# Redesigning a two-helix minibinder against a carbon monoxide dehydrogenase subunit

## The target and its site

The target is subunit G of carbon monoxide dehydrogenase from Pseudomonadota; the chain used may be one domain of it. Carbon monoxide dehydrogenases are enzymes that oxidize carbon monoxide. Every structure described here was modelled and every binding outcome was computed from such models, so each is a prediction, not a laboratory result.

Target sequence: MELIGEYRISASRETVWLALNDPDILKQCIPGCESVEKLSDTEFKANIVLAIGPVKAKFAGKGVLSDFDPPNSYKITGEGSGGIAGFGKGTADVKLVQEGNETLLQYSASAQVGGKIAQLGSRLVDATCRKLAEQFFGKFASAVSSAPGATQITGS

Starting binder sequence: SREEAERLIRELEESEREYERIKEEYERLMREVARKIAEAGYKSPELIKELKRLEAEFSFLQAFFMLYYQFMLEDIEEAAQ

Here is the predicted structure of the unmutated complex.
């Protein structure tokens, strides 16, 4: 699947860049995230538990950052596992553009989901993953903004 | 718009049917393994491990579907306004 989006964030590009690389902020923004550990300058590990009513979904994720151009852009390649029920992997390109006192965050991502999750159907999986990405970036923009309300400009 | 909301409702109903088929299959498998455990007098670690595997697998799928369901209800409500 392919995911594209833009967010206008009320913060400088450097502030946004530092936040994108801060495991504490990432922990706050990933839905259900219990931990984010920075393994190196380029690697992150995350443990996520999504609890909905009486059920829980556990994910373990790993991200590798590359193609750094601080504070402008990078690429992240990630893998996630829900145990034997499924897995996901993907790549995202993230670009930050300074616009006055604000930053335009642009992302372009592709992802693949496999295993038993895929049996639920591609439309269900795509819709859910898109919403999760929107939740992350919405929370991120709010967490780093000096003013309320980052606005999603585009999504797909 | 009402047309958009109706489309989303149909999409949700289709997804619910597919999820129910998967749920029924897991319930059947878990009942079968539980029966075998009882026949073994609860002394088969392999069967107990298999039942736990099935339970974890289904719990994960159920949580993922419930998340989807919640998101779809939000979109349907928004489209209906």
């Amino acid at each position: 699947m392919e995911l594209i989006g833009e967010y206008r964030i009320s913060a400088s590009r450097e502030t946004v860049w530092l936040a994108l690389n801060d495991p504490d902020i990432l922990k706050q923004c990933i839905p259900g995230c219990e931990s984010v550990e920075k393994l190196s300058d380029t690697e992150f590990k995350a443990n996520i538990v999504l609890a909905i009513g009486p059920v829980k979904a556990k994910f373990a994720g790993k991200g590798v950052l590359s193609d750094f151009d601080p504070p402008n852009s990078y690429k992240i390649t990630g893998e996630g596992s829900g145990g034997i029920a499924g897995f996901g992997k993907g790549t995202a390109d993230v670009k930050l553009v300074q616009e006055g006192n604000e930053t335009l965050l642009q992302y372009s991502a592709s992802a693949q989901v496999g295993g038993k999750i895929a049996q639920l159907g591609s439309r269900l999986v795509d819709a859910t993953c898109r919403k999760l990405a929107e939740q992350f970036f919405g929370k991120f923009a709010s967490a780093v903004s000096s003013a309320p309300g980052a606005t999603q400009i585009t999504g797909s | 718009s009402r047309e958009e909301a109706e489309r989303l409702i149909r999409e949700l109903e289709e997804s619910e049917r597919e999820y129910e088929r998967i749920k029924e299959e897991y319930e059947r498998l878990m009942r079968e393994v539980a029966r075998k455990i009882a026949e073994a007098g609860y002394k088969s670690p392999e069967l107990i491990k298999e039942l736990k595997r099935l339970e974890a697998e289904f719990s994960f799928l159920q949580a993922f579907f419930m998340l989807y369901y919640q998101f779809m209800l939000e979109d349907i409500e928004e489209a209906a306004q």

The site combined a target helix with neighboring strands and loops. The helix offered a greasy stripe (Ile117, Leu120, Leu124, Val125, Leu132) edged by the basic residues Lys116, Arg123 and Lys131. Strand residues Ile52, Val55, Ala57 and Phe59 added more nonpolar surface, and Ile84 lay in a loop.

The 81-residue binder met this site mostly through its second helix, where Phe60, Leu61, Phe64, Leu67 and Phe71 packed against the target and Asp75 formed a salt bridge with the target's Lys131. Its first helix contributed less, chiefly Glu11 against Arg123 and Ile22 against Gln119 and Leu120. Each mutant below was compared with the reference, meaning the best design up to that point.

## Phe64→Tyr with Gln70→Asn

Both swaps fell on the binder's second helix. Phe64 packed on the target's Ile117, Leu120, Leu124, Val125 and Thr128, while Gln70 only grazed Ile52. Computed binding went down, and the reference was kept. The mutant's predicted pose was too uncertain to read new contacts from. Tyrosine's added polar group may have suited the greasy pocket poorly, but the pair does not show which swap mattered.

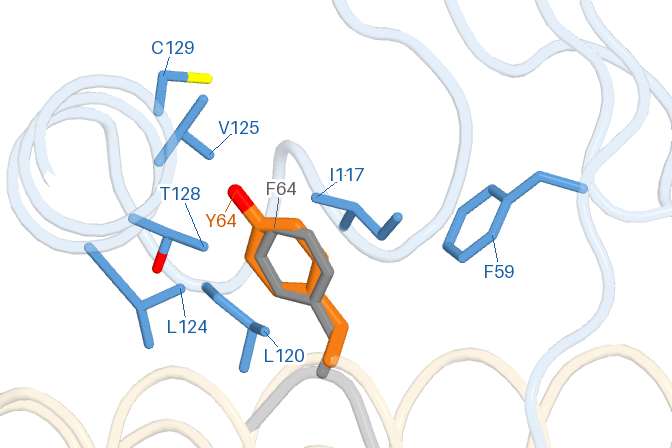
Phe64→Tyr beside target residues Ile117, Leu120, Leu124, Val125 and Thr128; the old side chain is gray, the new one orange and the target's residues blue. In every panel, a dashed line is a polar contact in that particular model; only those that persist from model to model count as bonds in the text.

## Leu61→Lys, Phe64→Leu and Asp75→Ala

In the reference, the binder's Leu61 packed on the target's Lys116, Ile117 and Leu120, Phe64 filled its nonpolar pocket, and Asp75 held a salt bridge with Lys131. With all three swapped, computed binding dropped a long way, so the reference stood. No reliable pose came with the result. The mutant put a positive charge near the target's Lys116, gave up an aromatic ring and removed an acid facing a lysine; any of these could have hurt, and their shares cannot be separated.

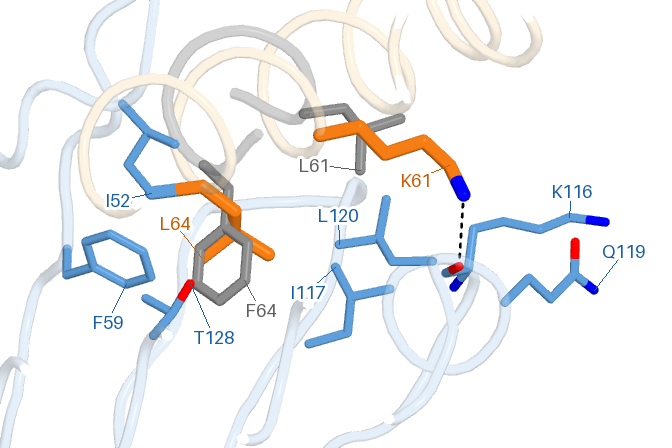
Phe64→Leu and Leu61→Lys, with target residues Lys116, Ile117, Leu120 and Thr128 among those drawn.

## Tyr68→Lys

Tyr68, on the binder's second helix, packed on the target's Leu124 and Ala127. This single swap replaced its ring with a charged chain. There was a large fall in computed binding, and the reference did not change. The model could not place the mutant with confidence, but a charge set against nonpolar neighbors is a likely cause.

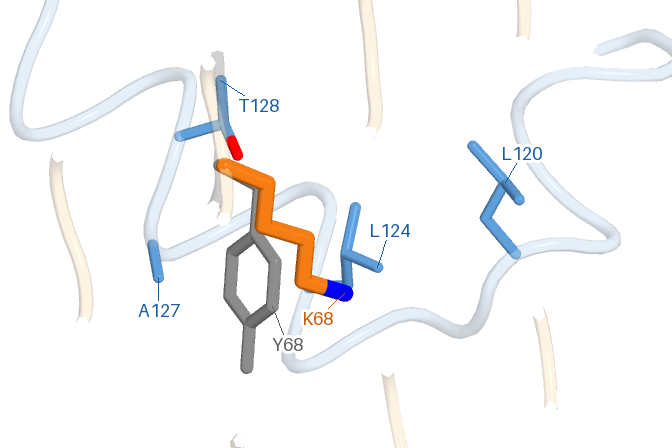
Tyr68→Lys, the mutant laid onto the earlier pose, near target residues Leu120, Leu124, Ala127 and Thr128.

## Ser59→Gln with Met66→Leu

The side chain of the binder's Ser59 made a hydrogen bond to the backbone of the target's Lys56, and Met66 packed on Ile52 and Val55. Computed binding held level, and the reference was retained. Gln59 now only brushed Val55 and Lys56, whereas Leu66 kept both of methionine's contacts. Trading one nonpolar side chain for another probably preserved the packing there, and the lost hydrogen bond carried no visible net cost.

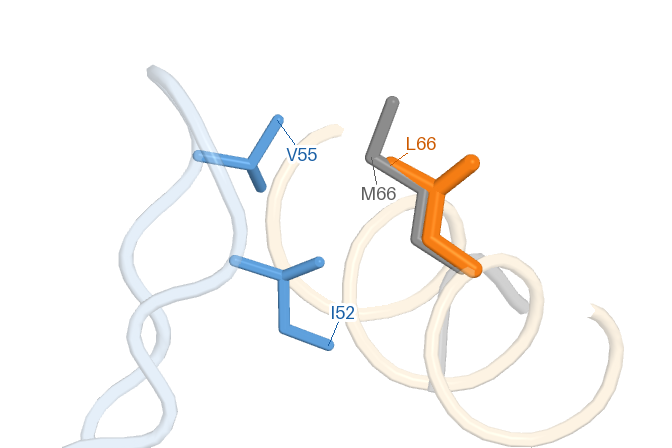
Met66→Leu against target residues Ile52 and Val55.

## Arg7→Lys

Arg7 sat on the binder's first helix without a steady contact to the target. The swap kept its positive charge. Computed binding was essentially unchanged, and the reference stayed in place. Lys7 made no steady contact either, which fits the flat result.

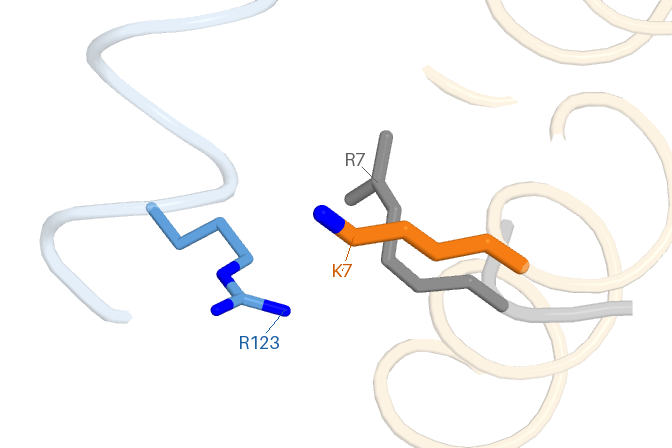
Arg7→Lys, with target residue Arg123 drawn.

## Phe64→Tyr

Here the swap at Phe64 was made alone, against the same pocket of Ile117, Leu120, Leu124, Val125 and Thr128 on the target. Down went computed binding, and the reference survived. Tyr64 still packed on Ile117, Leu124 and Thr128 but no longer on Leu120 or Val125. Elsewhere, the binder's Phe60 gained Gly86, while Arg53 lost Ile84 and Glu57 lost Lys116. The extra polar group probably fitted this nonpolar pocket less well. The swap was therefore enough to lower the prediction without any change at Gln70.

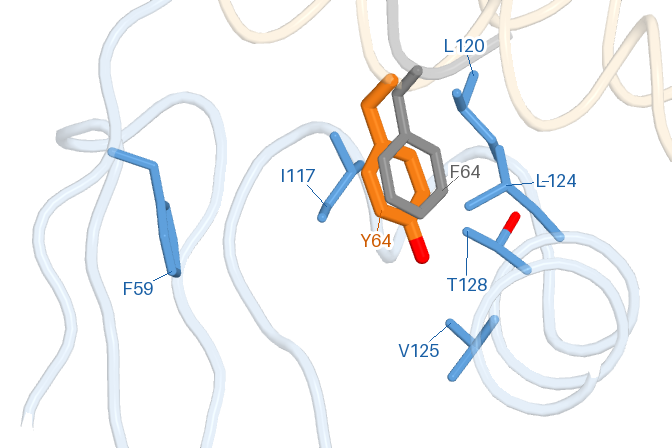
Phe64→Tyr on its own, with target residues Ile117, Leu120, Leu124, Val125 and Thr128.

## Phe60→Tyr, Ala63→Asp and Leu67→Ser

All three positions lay on the binder's second helix. Phe60 packed on the target's Ala57, Phe59, Gly82, Ala85 and Ile117; Ala63 on Val55 and Ala57; Leu67 on Ile52, Thr128 and Leu132. The mutant's computed binding was lower, and the reference remained. The binder shifted on the target. Tyr60 gained a side-chain hydrogen bond to the backbone of Lys56, but Asp63 merely skimmed Pro54 and Val55, and Ser67 touched only Pro54. Placing two more polar side chains at nonpolar contacts may have outweighed the new bond, though the swaps were not tested apart.

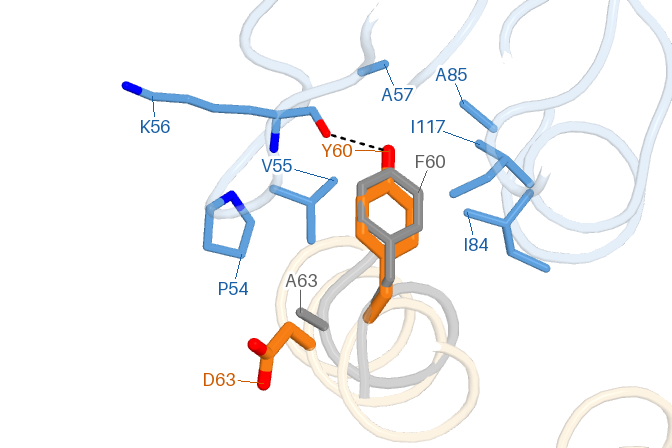
Phe60→Tyr and Ala63→Asp, the old binder laid onto the new pose, near target residues Val55, Lys56, Ala57 and Ala85.

## Glu11→Asp, Phe60→Met and Met66→Arg

The binder's Glu11, on helix one, packed on the target's Arg123. On helix two, Phe60 packed on Ala57, Phe59, Gly82, Ala85 and Ile117, and Met66 on Ile52 and Val55. Computed binding fell, leaving the reference as it was. The new contacts could not be trusted. Arginine's charge against Ile52 and Val55 is one plausible problem, but the other two swaps may have contributed.

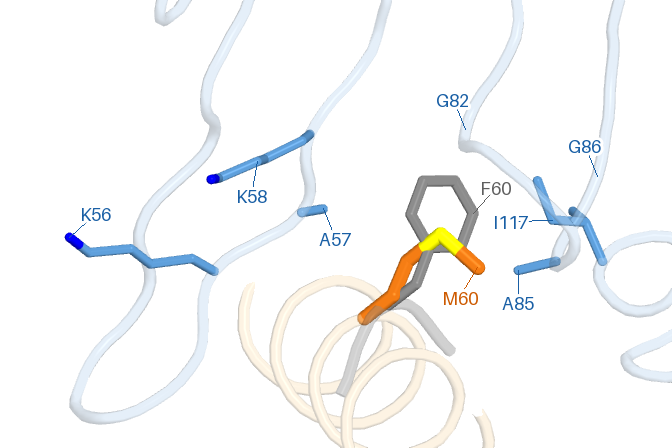
Phe60→Met, the mutant laid onto the earlier pose, near target residues Ala57, Gly82, Ala85 and Ile117.

## Glu57→Tyr

Glu57, on the binder's second helix, packed on the target's Ile84, Ala85 and Lys116. The swap exchanged its acid for an aromatic ring. No real difference in computed binding followed, and the reference was not replaced. Tyr57 packed on Gly86 and Phe87, and the binder's Tyr26 picked up Lys116, but Phe60 lost Ala57, Gly82 and Ala85. Gains and losses may simply have balanced.

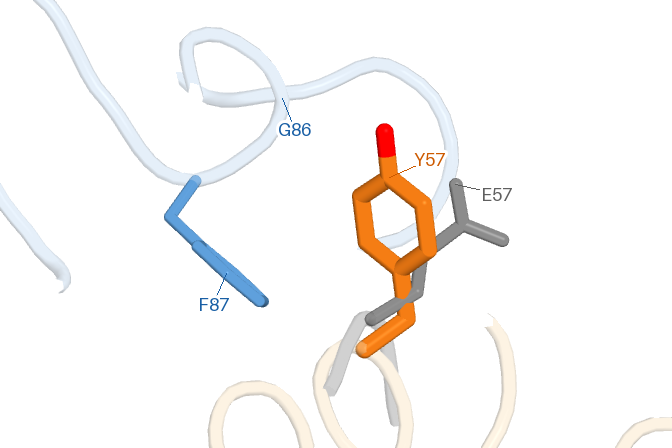
Glu57→Tyr, the old binder laid onto the new pose, with target residues Gly86 and Phe87.

## Glu11→Tyr with Phe71→Ser

The binder's Glu11 packed on the target's Arg123, and Phe71, toward the end of helix two, packed on Thr128, Lys131, Leu132 and Gln135. Computed binding slipped below that of the reference, which was kept. The mutant's pose was not dependable. Serine is much smaller than phenylalanine and probably left much of that packing unfilled, although the loss of the acid near Arg123 could also have counted.

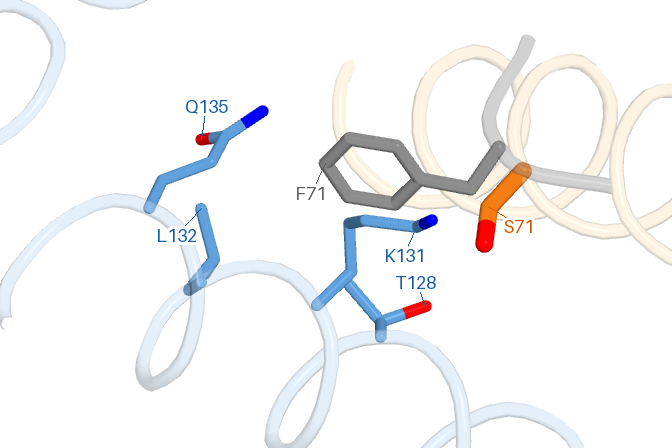
Phe71→Ser beside target residues Thr128, Lys131, Leu132 and Gln135.

## Glu11→Arg, Tyr19→Arg and Ala63→Asn

Of these binder residues, Glu11 packed on the target's Arg123, Tyr19 lightly touched Leu120, and Ala63 packed on Val55 and Ala57. The predicted result was weaker computed binding, and the reference held. No contacts could be assigned with confidence. Arg11 would bring like charge toward Arg123, a reasonable suspect, but the other swaps prevent a firm assignment.

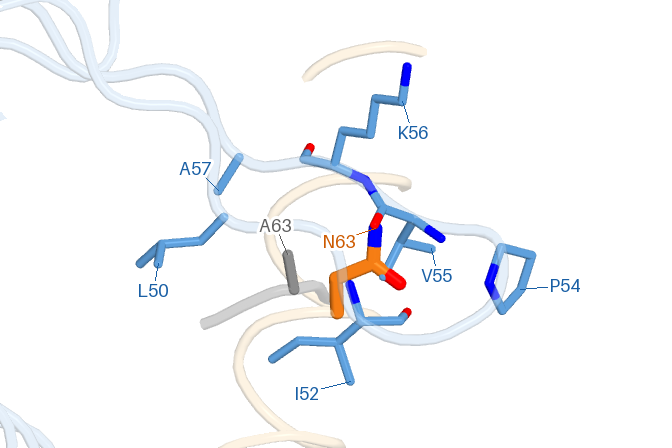
Ala63→Asn, the mutant laid onto the earlier pose, near target residues Val55, Lys56 and Ala57.

## Leu29→Glu

Leu29, on the binder's first helix, had no steady contact with the target. This lone swap put an acid in its place. Computed binding went up, and the mutant became the new reference. Glu29 formed a salt bridge with the target's Lys116, and the binder's Ile22 and Tyr26 also packed on that lysine. Some packing was lost, including Phe60 on Ala57. Pairing opposite charges is the likeliest source of the gain.

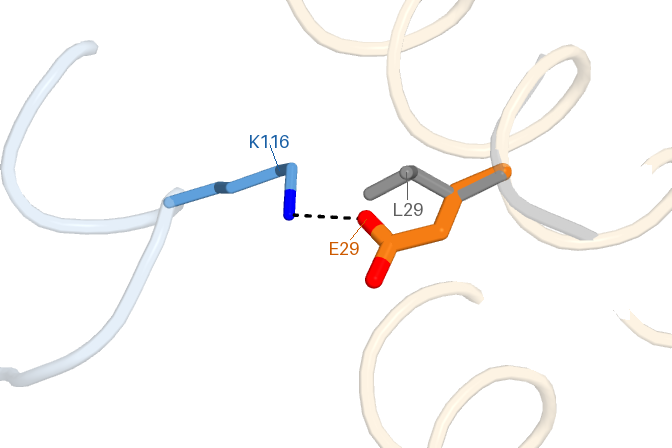
Leu29→Glu, the old binder laid onto the new pose, with target residue Lys116.

## Glu16→Phe, Ser59→Gln and Met66→Ala

In the new reference, the binder's Glu16, on helix one, made no steady contact. On helix two, Ser59 barely reached the target's Ala57, and Met66 packed on Ile52 and Val55. Computed binding rose again, so all three swaps were carried forward. Phe16 packed on Pro54 and Val55, Ala66 on Leu50 and Val55, and Gln59 made only light contact with Lys58 and Phe59. The binder's Glu25 also gained a salt bridge with Lys116. New nonpolar contact from Phe16 may have helped, but the swaps were not separated.

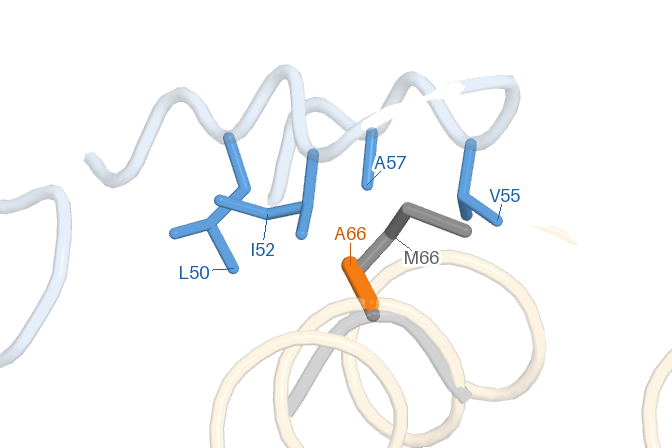
Met66→Ala, the old binder laid onto the new pose, near target residues Leu50, Ile52 and Val55.

## Glu11→Arg with Phe64→Met

By now the binder's Glu11 had no steady contact, while Phe64 packed on the target's Val125, Thr128 and Cys129. Computed binding fell sharply, and the reference was unchanged. Met64 still packed on Val125 and Thr128, and its backbone hydrogen-bonded to Thr128. Arg11 found no steady partner, and Glu25 lost its salt bridge with Lys116. The loss of the aromatic ring may have mattered, yet the listed contacts do not fully explain so large a drop.

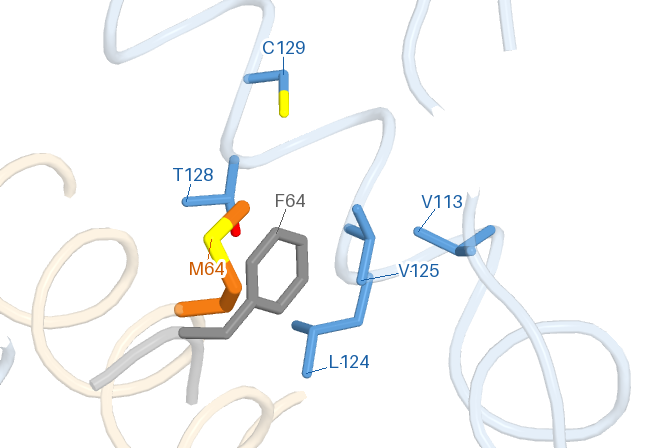
Phe64→Met near target residues Val125, Thr128 and Cys129.

## Tyr68→Leu with Phe71→Tyr

The binder's Tyr68 packed on the target's Leu124 and Thr128; one turn further along helix two, Phe71 packed on Thr128, Lys131 and Leu132. Computed binding improved, and this mutant became the reference. Leu68 packed on Leu120, Leu124 and Thr128. Tyr71 kept its predecessor's contacts and added packing and a hydrogen bond to Gln135. Ser15 gained a side-chain hydrogen bond to the backbone of Leu120, though Phe16 lost Val55. A nonpolar side chain at 68 and a ring with a polar group at 71 both seem to suit their surroundings; their separate shares are unknown.

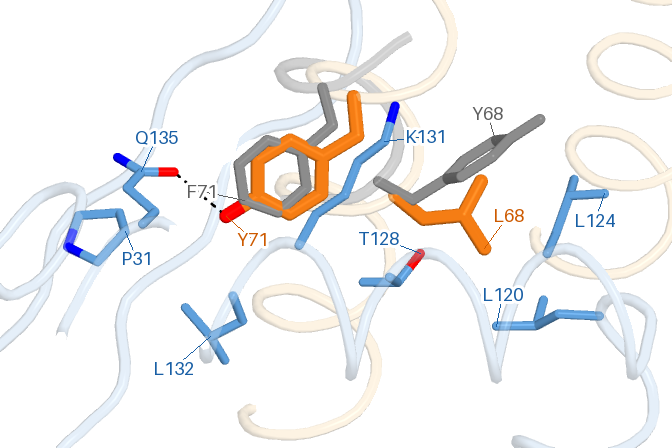
Phe71→Tyr and Tyr68→Leu, with target residues Leu120, Leu124, Lys131, Leu132 and Gln135.

## Ser15→Leu, Glu57→Val and Ala63→Lys

The side chain of the binder's Ser15 hydrogen-bonded to the backbone of the target's Leu120. Glu57 packed on Ile84 and Phe87, and Ala63 on Phe59. Swapping all three sent computed binding far down, and the reference was retained. The pose was unclear. Leucine cannot replace serine's side-chain hydrogen bond, which may be part of the cause, but the trial cannot apportion the loss.

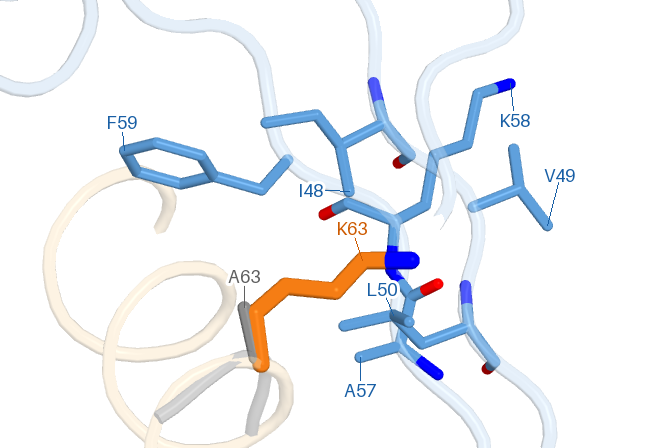
Ala63→Lys, the mutant laid onto the earlier pose, near target residues Ala57, Lys58 and Phe59.

## Glu29→Arg, Phe65→Tyr and Ala66→Trp

Glu29 held the salt bridge with the target's Lys116; on the binder's second helix, Phe65 packed on Val55 and Leu120, and Ala66 on Leu50 and Val55. The computed binding of this mutant was much lower, and the reference stood. The binder shifted: Arg29 had no steady contact, Tyr65 kept only Leu120, and Trp66 packed on Ile52 instead. Reversing the charge opposite Lys116 probably hurt, and the bulky Trp66 may have added to the damage.

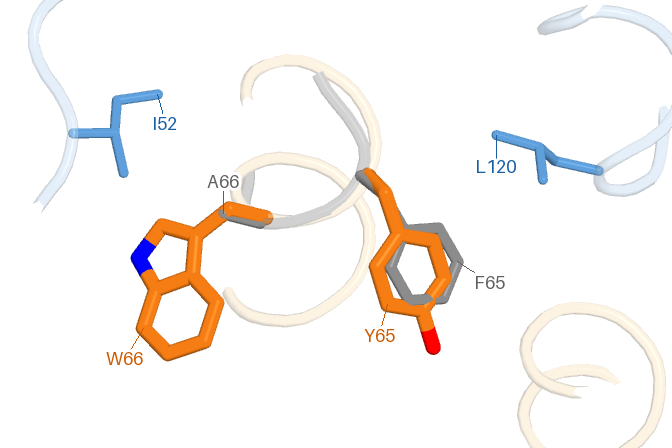
Ala66→Trp and Phe65→Tyr, the old binder laid onto the new pose, with target residues Ile52 and Leu120.

## Glu29→Trp

This swap, made alone, replaced the binder's Glu29 and its salt bridge to the target's Lys116 with a large aromatic side chain. Computed binding declined, and the reference was kept. Trp29 packed on Ile84 as the pose shifted. Glu57 gained a side-chain hydrogen bond to the backbone of Ile84, but Phe16 lost Pro54 and Tyr26 lost Lys116. The new packing apparently did not make up for the missing charge pair.

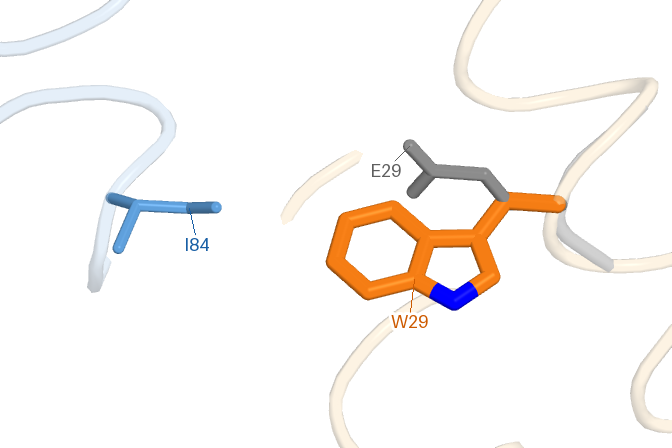
Glu29→Trp, the old binder laid onto the new pose, with target residue Ile84.

## The final design

The best design was the mutant that introduced Leu68 and Tyr71. Relative to the start it carried Glu16→Phe, Leu29→Glu, Ser59→Gln, Met66→Ala, Tyr68→Leu and Phe71→Tyr, and its computed binding was far higher. Its interface was predicted with confidence.

Final binder sequence: SREEAERLIRELEESFREYERIKEEYEREMREVARKIAEAGYKSPELIKELKRLEAEFQFLQAFFALLYQYMLEDIEEAAQ

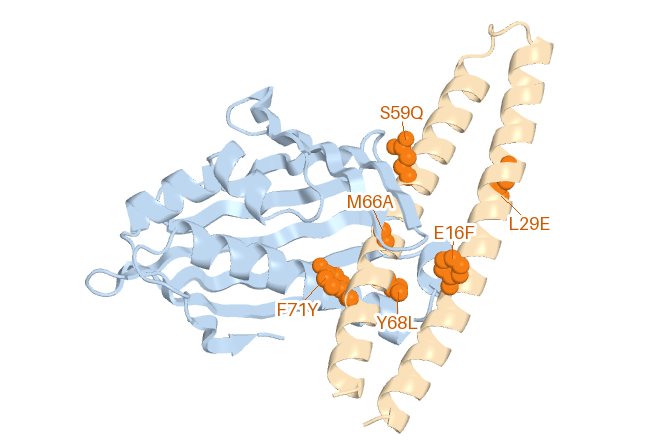
The whole final complex, with the target in pale blue, the binder in pale orange and the side chains that differ from the start as orange spheres.

## What this target wants from a binder

The predictions favor a binder whose second helix lays a nonpolar face along the target's helix. Position 64 carried much of that face, and phenylalanine was never bettered there: tyrosine alone lowered computed binding, and leucine and methionine each appeared in mutants that fell far. Position 68 favored a nonpolar side chain. Lysine alone was very costly, while leucine came with a gain shared with Tyr71. At 71, a large aromatic looked suitable, with tyrosine adding a hydrogen bond to the target's Gln135.

Against the target's strands, position 66 favored a modest nonpolar side chain. Leucine was tolerated and alanine came with a gain, whereas arginine and tryptophan appeared only in mutants that lost. Position 63 looked best left as alanine, since aspartate, asparagine and lysine all featured in losing combinations, though none was tried alone.

The clearest lesson concerned charge. An acid at position 29, facing the target's Lys116, raised computed binding by itself, and replacing it with tryptophan lowered it. In the final model, Glu25 also paired with Lys116, Glu11 with Arg123 and Asp75 with Lys131, so acids near these basic residues seem worth keeping, although the evidence at 11 and 75 comes only from combined swaps.

What the predictions warn against is charge buried in the greasy stripe, and positive charge set opposite the target's own lysines and arginine. Positions without steady contact, such as Arg7, offered little either way under a conservative swap, but Leu29 showed that such a position can matter when a new side chain finds a partner.